Nanobody design against a Neisseria universal stress protein

The target is a universal stress protein from Neisseria: MNEYKNILVGIDGSPQAEAALNKATAIAQRNGARLTIVHIVEEIKSYRAAAFDDGTQIKFQDQAQELVNGCAKRCVESGCTDVICIVEKGNPKALLAVDIPAREKVDLIVTGATGLNAFERLMIGSCASYIIEHAKADVLVVRN

The starting nanobody, numbered sequentially like the target, is: EVQLVESGGGLVQAGGSLRLSCVASGITLEGPQQAWYRQPPGNERDWVATIGRAYTVEADSVKGRFTVSRDNAKNTLYLQMNSLEPEDTATYYCWDNPANIWGQGTLVTVSS

In silico complex, binder last:
Amino acid sequence: MNEYKNILVGIDGSPQAEAALNKATAIAQRNGARLTIVHIVEEIKSYRAAAFDDGTQIKFQDQAQELVNGCAKRCVESGCTDVICIVEKGNPKALLAVDIPAREKVDLIVTGATGLNAFERLMIGSCASYIIEHAKADVLVVRN
Amino acid sequence: EVQLVESGGGLVQAGGSLRLSCVASGITLEGPQQAWYRQPPGNERDWVATIGRAYTVEADSVKGRFTVSRDNAKNTLYLQMNSLEPEDTATYYCWDNPANIWGQGTLVTVSS
């Protein structure tokens, strides 16, 4: 029954990420596992915000924190008691597939089949494909 | 030897503010979850707020009025309570998830 100890889920505010979060939450509860909720702030958006004004940079940070807090609240309210969050800048593919799982000792990565990018709707998105190919942990791809 | 000690409770008029402290000894308050709960007179213990690594969440009944925070250097959990209402009258407890221990509580009384 306790197969997994630390489950990672990537969130970006999309319906697909929300479905992945719901599934990861259920698995974490059944396994008594830690739920590690990760949001990656893409570097291109971060650089553009910094180049234009300080107010825009503060807005991106606040938006990322609000997204993460909302996800964490839903998990705590549903009964998960071992929840951590990570907000990190960088390349979501490498961070979600390799860097964070190795650092946090993640043994299951839960991801949506697609993200916010509309061109990925038809198949498995590029981030999910990268995670499947490169992760050492088990990977669960959640479809709607 | 391991304990959590709450302080900062007292009598306050409606609309007022209080800041509760929870000092840990024998353990370190770490990135895992800590929480505040409260027990109104004659009622069950209710969840108030949780702080974890990179997030905080509050119960809907206190959202916008109460703020949970943690000072790792002082090994102390805080609850800032603003715009207090008589319904906030309760004994407030802090809780540490990894150790599953509770403090003894601090009484907050809000007069109308």

Every structure and outcome described here is a computed prediction, and none comes from a measurement.

The first candidate makes the substitution Y55S in the nanobody's CDR2, where Tyr55 lies against target Ala72, Val83 and Cys85 and hydrogen-bonds to the Val83 backbone. Predicted affinity is lower than for the starting design, which remains the baseline. The candidate cannot be placed reliably, probably because serine is too small to cover this nonpolar patch.

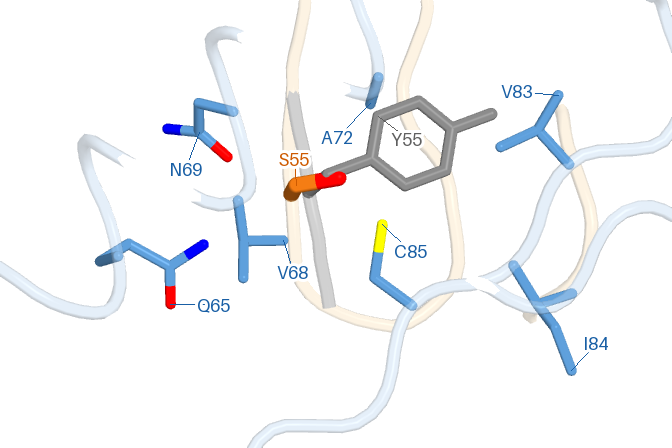
Y55S overlaid on the baseline pose near target Ala72, Val83 and Cys85, with the old side chain gray, the new one orange and target residues blue. Only one of the repeated predictions is pictured each time, with dashes for its possible hydrogen bonds; a bond that most other predictions lack is treated as absent in the text.

P32S/T50S/Y55M/T56D replaces the same tyrosine along with Pro32, Thr50 and Thr56, which graze target Arg34, Val76 and Asn69, respectively. The calculation disfavors it and gives no dependable pose. Losing the aromatic ring may be responsible, though the substitutions cannot be separated.

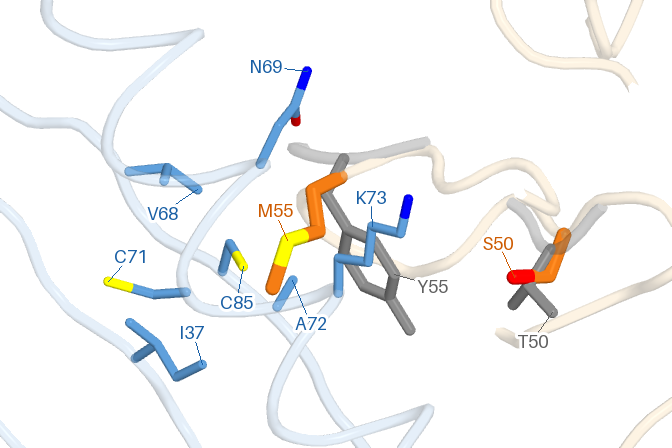
Y55M and T50S overlaid on the baseline pose near target Ala72, Lys73 and Cys85.

T50V/R53E/Y55M changes Thr50, Tyr55 and Arg53. The arginine rests on target Ile84, pairs backbones with Cys85 and forms a salt bridge with Glu104. This candidate is expected to be a weaker binder. Its placement is uncertain, but glutamate could repel target Glu104, and the ring is again missing.

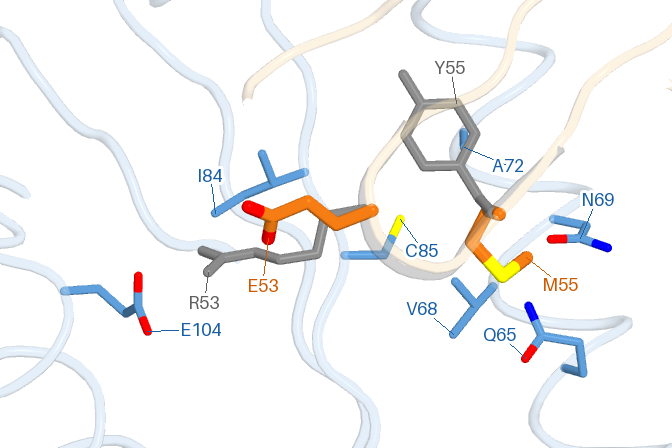
Y55M and R53E overlaid on the baseline pose near target Ile84, Cys85 and Glu104.

In Y55H/E58D/N97L, Tyr55 is replaced together with Glu58, which brushes target Lys73, and CDR3 Asn97, which hydrogen-bonds to the target's Thr81 backbone. By the model, binding is less likely. No clear pose emerges; a more polar ring and a lost hydrogen bond could each contribute.

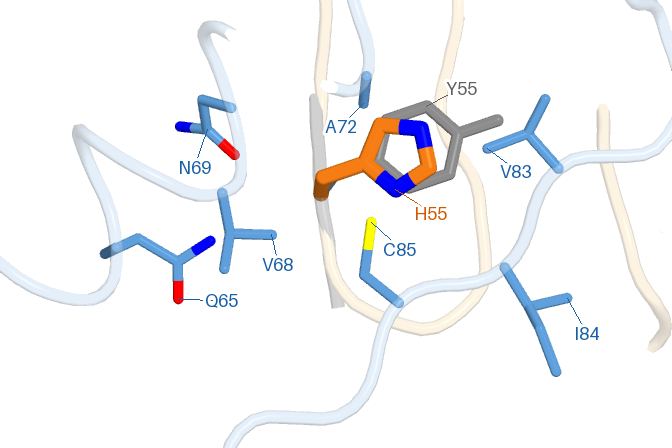
Y55H overlaid on the baseline pose near target Ala72, Val83 and Cys85.

Y55F/V57G/N97M alters Tyr55 and Asn97 as well as Val57, which sits against target Ala72 and Lys73. Predicted affinity falls, and the geometry is unresolved. Glycine would remove the valine's packing and loosen the backbone, although its effect is not isolated.

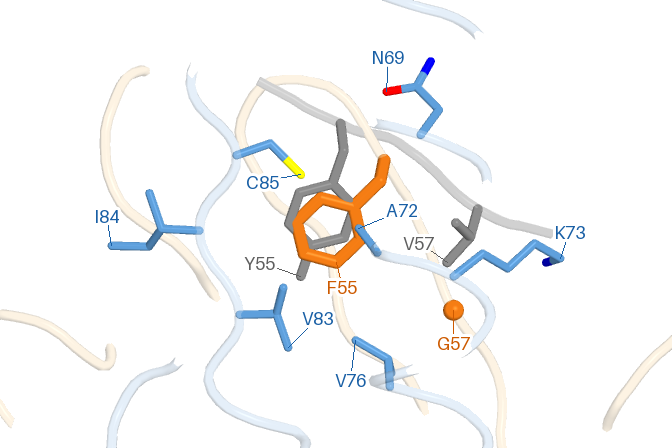
Y55F and V57G with target Ala72, Lys73 and Val83.

R53Y changes only the arginine that meets target Ile84, Cys85 and Glu104. It is disfavored by the calculation. There is no trustworthy pose, but tyrosine cannot form the salt bridge, which suggests that the positive charge matters.

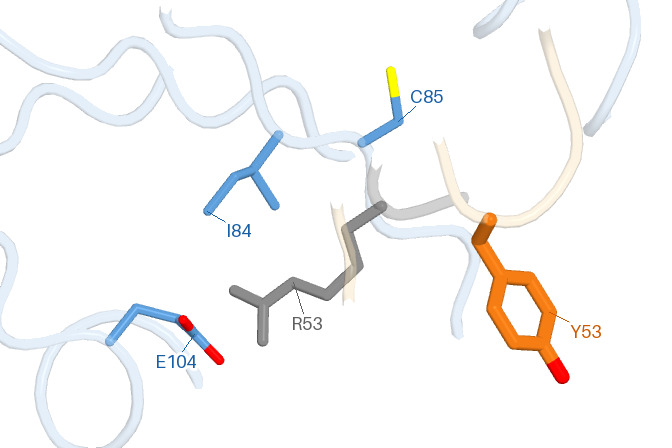
R53Y with target Ile84, Cys85 and Glu104.

P32S/T50E/T56L/V57L replaces the lightly engaged Pro32, Thr50 and Thr56, plus Val57 on the target helix at Ala72 and Lys73. The model expects a weaker binder and cannot settle its position. Larger side chains may crowd the helix, but no contacts are available to confirm this.

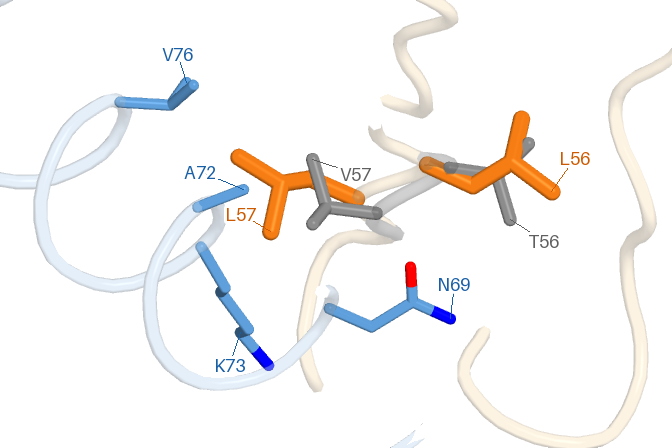
V57L and T56L overlaid on the baseline pose near target Asn69, Ala72 and Lys73.

T56S removes a methyl group from CDR2 Thr56, which only skims target Asn69. Predicted affinity is higher, and this candidate becomes the baseline. Ser56 touches Asn69 just as lightly, while binder Arg53 is no longer near the like-charged target Arg34. The contacts offer no firm explanation.

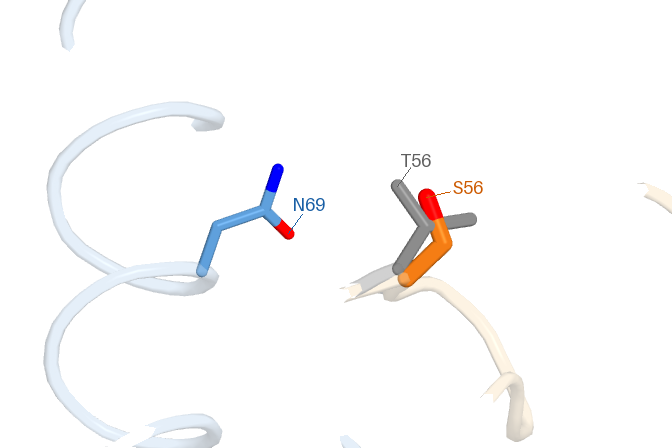
T56S beside target Asn69.

T28I/Q33N/A54G/Y55F spans CDR1 and CDR2. Thr28 has no lasting target contact, Gln33 leans on target Thr81, and Ala54 touches target Cys85 while its backbone bonds to Gln65. Tyr55 covers its usual patch, here including target Ile84. The calculation favors the combination, and all of it is carried forward.

Asn33 now hydrogen-bonds to the target's Val83 backbone, and Gly54 keeps the Gln65 bond but leaves Cys85. Phe55 still covers target Ala72, Val83 and Cys85, without the tyrosine's hydrogen bond or Ile84 contact. Asparagine may take over the hydroxyl's role at Val83, though no single substitution can be credited.

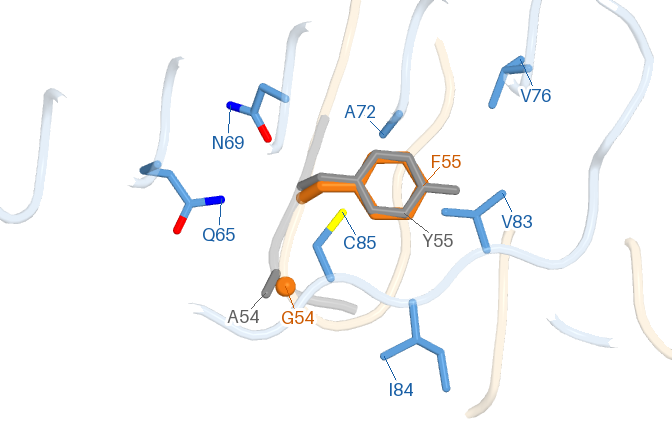
Y55F and A54G with target Gln65, Ala72, Val83 and Cys85.

V57T puts a hydroxyl in place of a methyl on Val57, now lying against target Asn69 and Lys73. Predicted affinity is much lower, with no reliable pose. Since the two side chains have nearly the same shape, nonpolar character is probably what this position needs.

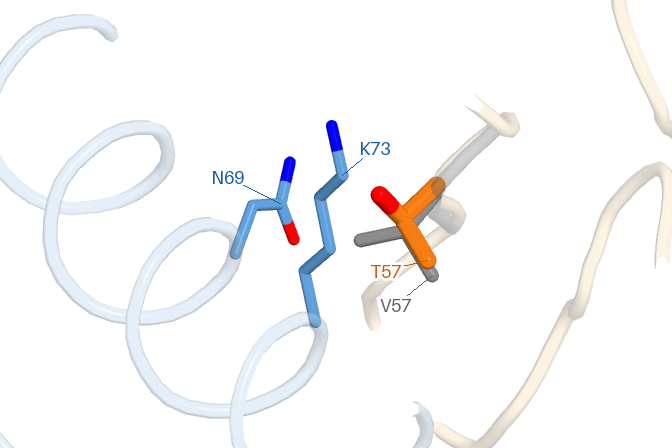
V57T overlaid on the baseline pose near target Asn69 and Lys73.

G31D/P32R/Q34N lies in CDR1, where Gly31 and Gln34 make no persistent contact and Pro32 grazes target Arg34 and Asp82. This candidate is more likely to bind, by the model, and becomes the baseline. Asp31 makes a backbone-mediated hydrogen bond with target Arg34, and binder Asn33 gains packing against target Asp82 and Val83. Binder Arg32 and Asn34 have no steady partners. The loop may seat better as a whole, perhaps helped by a negative charge near the target arginine.

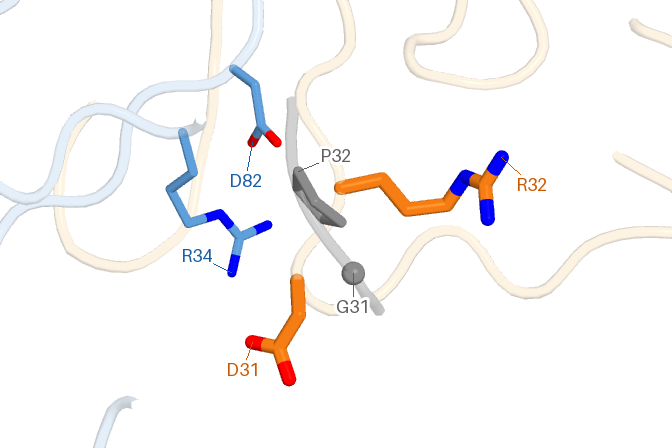
P32R and G31D with target Arg34 and Asp82.

G52F adds an aromatic ring at CDR2 Gly52, which just reaches target Val83. A far weaker binder is expected. The candidate has no convincing placement, plausibly because there is no room for the ring.

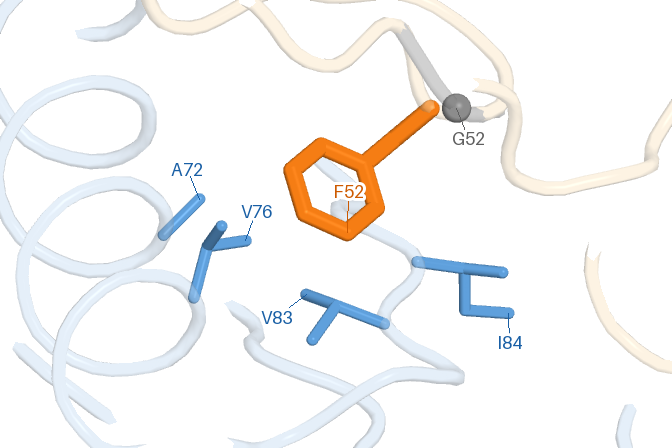
G52F overlaid on the baseline pose near target Ala72, Val76 and Val83.

S56T restores the original residue at Ser56, still in marginal contact with target Asn69. The calculation strongly disfavors it. Thr56 makes the same faint contact, and binder Arg53, which had returned to the vicinity of target Arg34, moves away again. That separation accompanies both a gain and a loss, so the preference for serine remains unexplained.

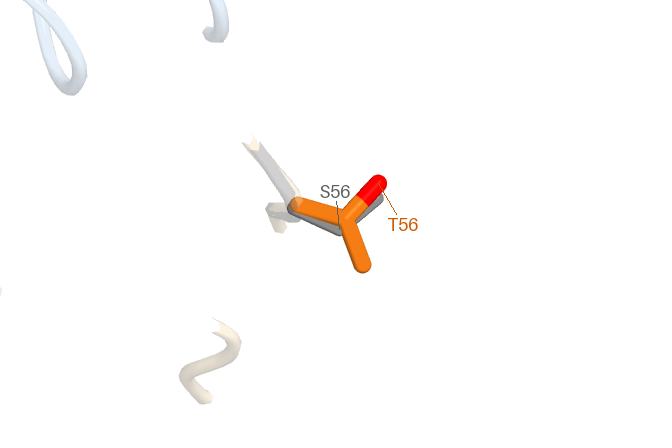
S56T, with no target residue close enough to be drawn.

N33K replaces the asparagine that nestles against target Thr81, Asp82 and Val83 and bonds to the Val83 backbone. Predicted affinity drops sharply. Lys33 bonds instead to the backbones of target Cys80 and Thr81. Binder Phe55 gains contact with target Val76 and binder Ser56 bonds to Asn69, but binder Trp47 and Trp95 lose their packing on target Glu77 and Thr81, respectively. The longer, charged side chain seems to shift the interface away from a better fit.

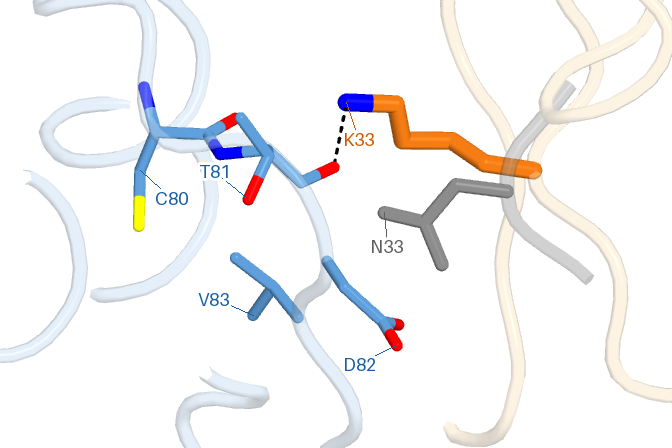
N33K with target Cys80, Thr81, Asp82 and Val83.

N97Q lengthens CDR3 Asn97, which touches target Thr81 and hydrogen-bonds to its backbone. The result is expected to be a stronger binder, and the substitution is kept. Gln97 gives up that bond but lies against both Thr81 and Asp82. Binder Asn33 now bonds to the Thr81 backbone, and Ser56 gains a backbone hydrogen bond to target Asn69. These additions may outweigh the packing lost by Asn33 on target Asp82 and Val83 and by binder Thr50 on target Val76.

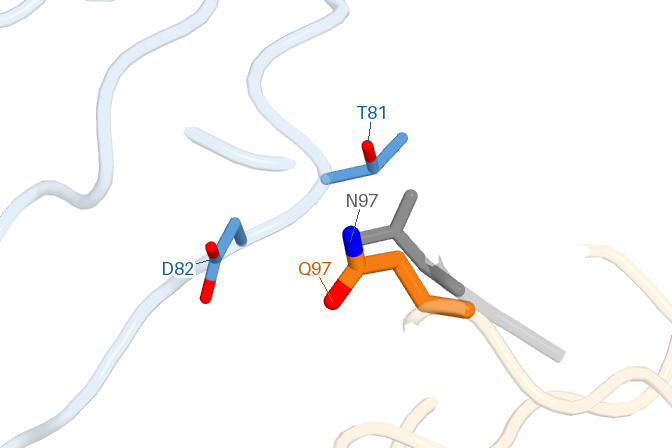
N97Q with target Thr81 and Asp82.

F55L/V57P/E58A changes Phe55 on the target's nonpolar patch, Val57 against target Asn69 and Lys73, and Glu58 at the edge of Lys73. By the model, binding is far less likely, and no pose is well defined. Leucine lacks the flat ring and proline may distort CDR2, but their shares are unknown.

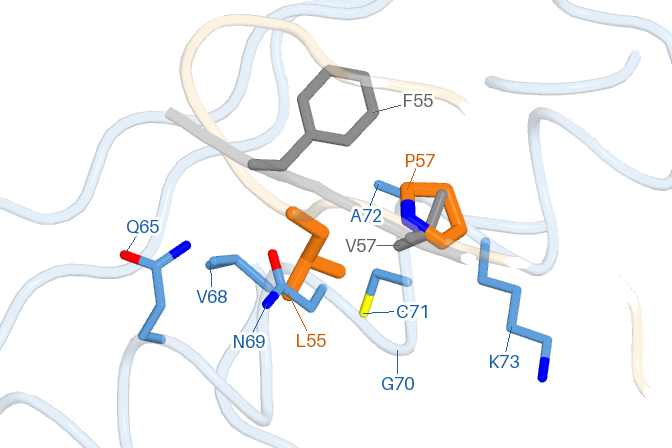
F55L and V57P overlaid on the baseline pose near target Asn69, Ala72 and Lys73.

The best design carries T28I/G31D/P32R/Q33N/Q34N/A54G/Y55F/T56S/N97Q, with a confidently modelled interface and much higher predicted affinity than the start: EVQLVESGGGLVQAGGSLRLSCVASGIILEDRNNAWYRQPPGNERDWVATIGRGFSVEADSVKGRFTVSRDNAKNTLYLQMNSLEPEDTATYYCWDQPANIWGQGTLVTVSS

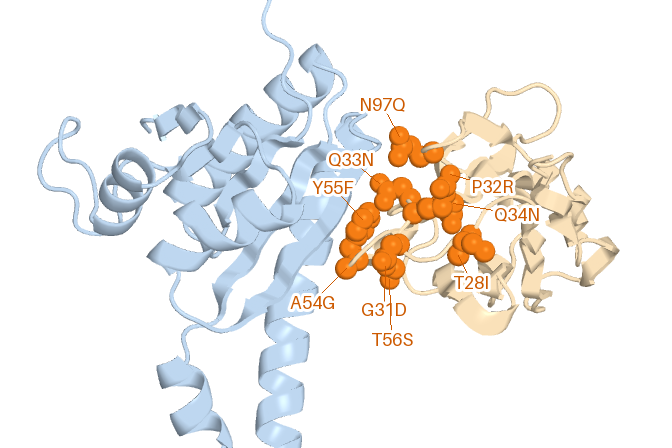
The final complex, with the target pale blue, the binder pale orange and side chains that differ from the start as orange spheres.

The predictions favor a binder whose CDR2 bridges the target's helix and neighboring strand. That means an aromatic ring such as Phe55 over target Ala72, Val83 and Cys85, a positive Arg53 reaching target Glu104, and a compact, nonpolar Val57 against target Asn69 and Lys73. Small residues suit binder positions 52, 54 and 56. Along target Thr81 to Val83, the preferred side chains are neutral amides, with Asn33 bonding to the backbone and Gln97 packing alongside. Binder Trp47 and Trp95 add packing, though neither is varied.

The calculation disfavors bulk at binder position 52, loss of the positive charge at 53, threonine at 56 or 57, and lysine at 33. It also disfavors every candidate lacking tyrosine or phenylalanine at 55, although only serine is tested there on its own.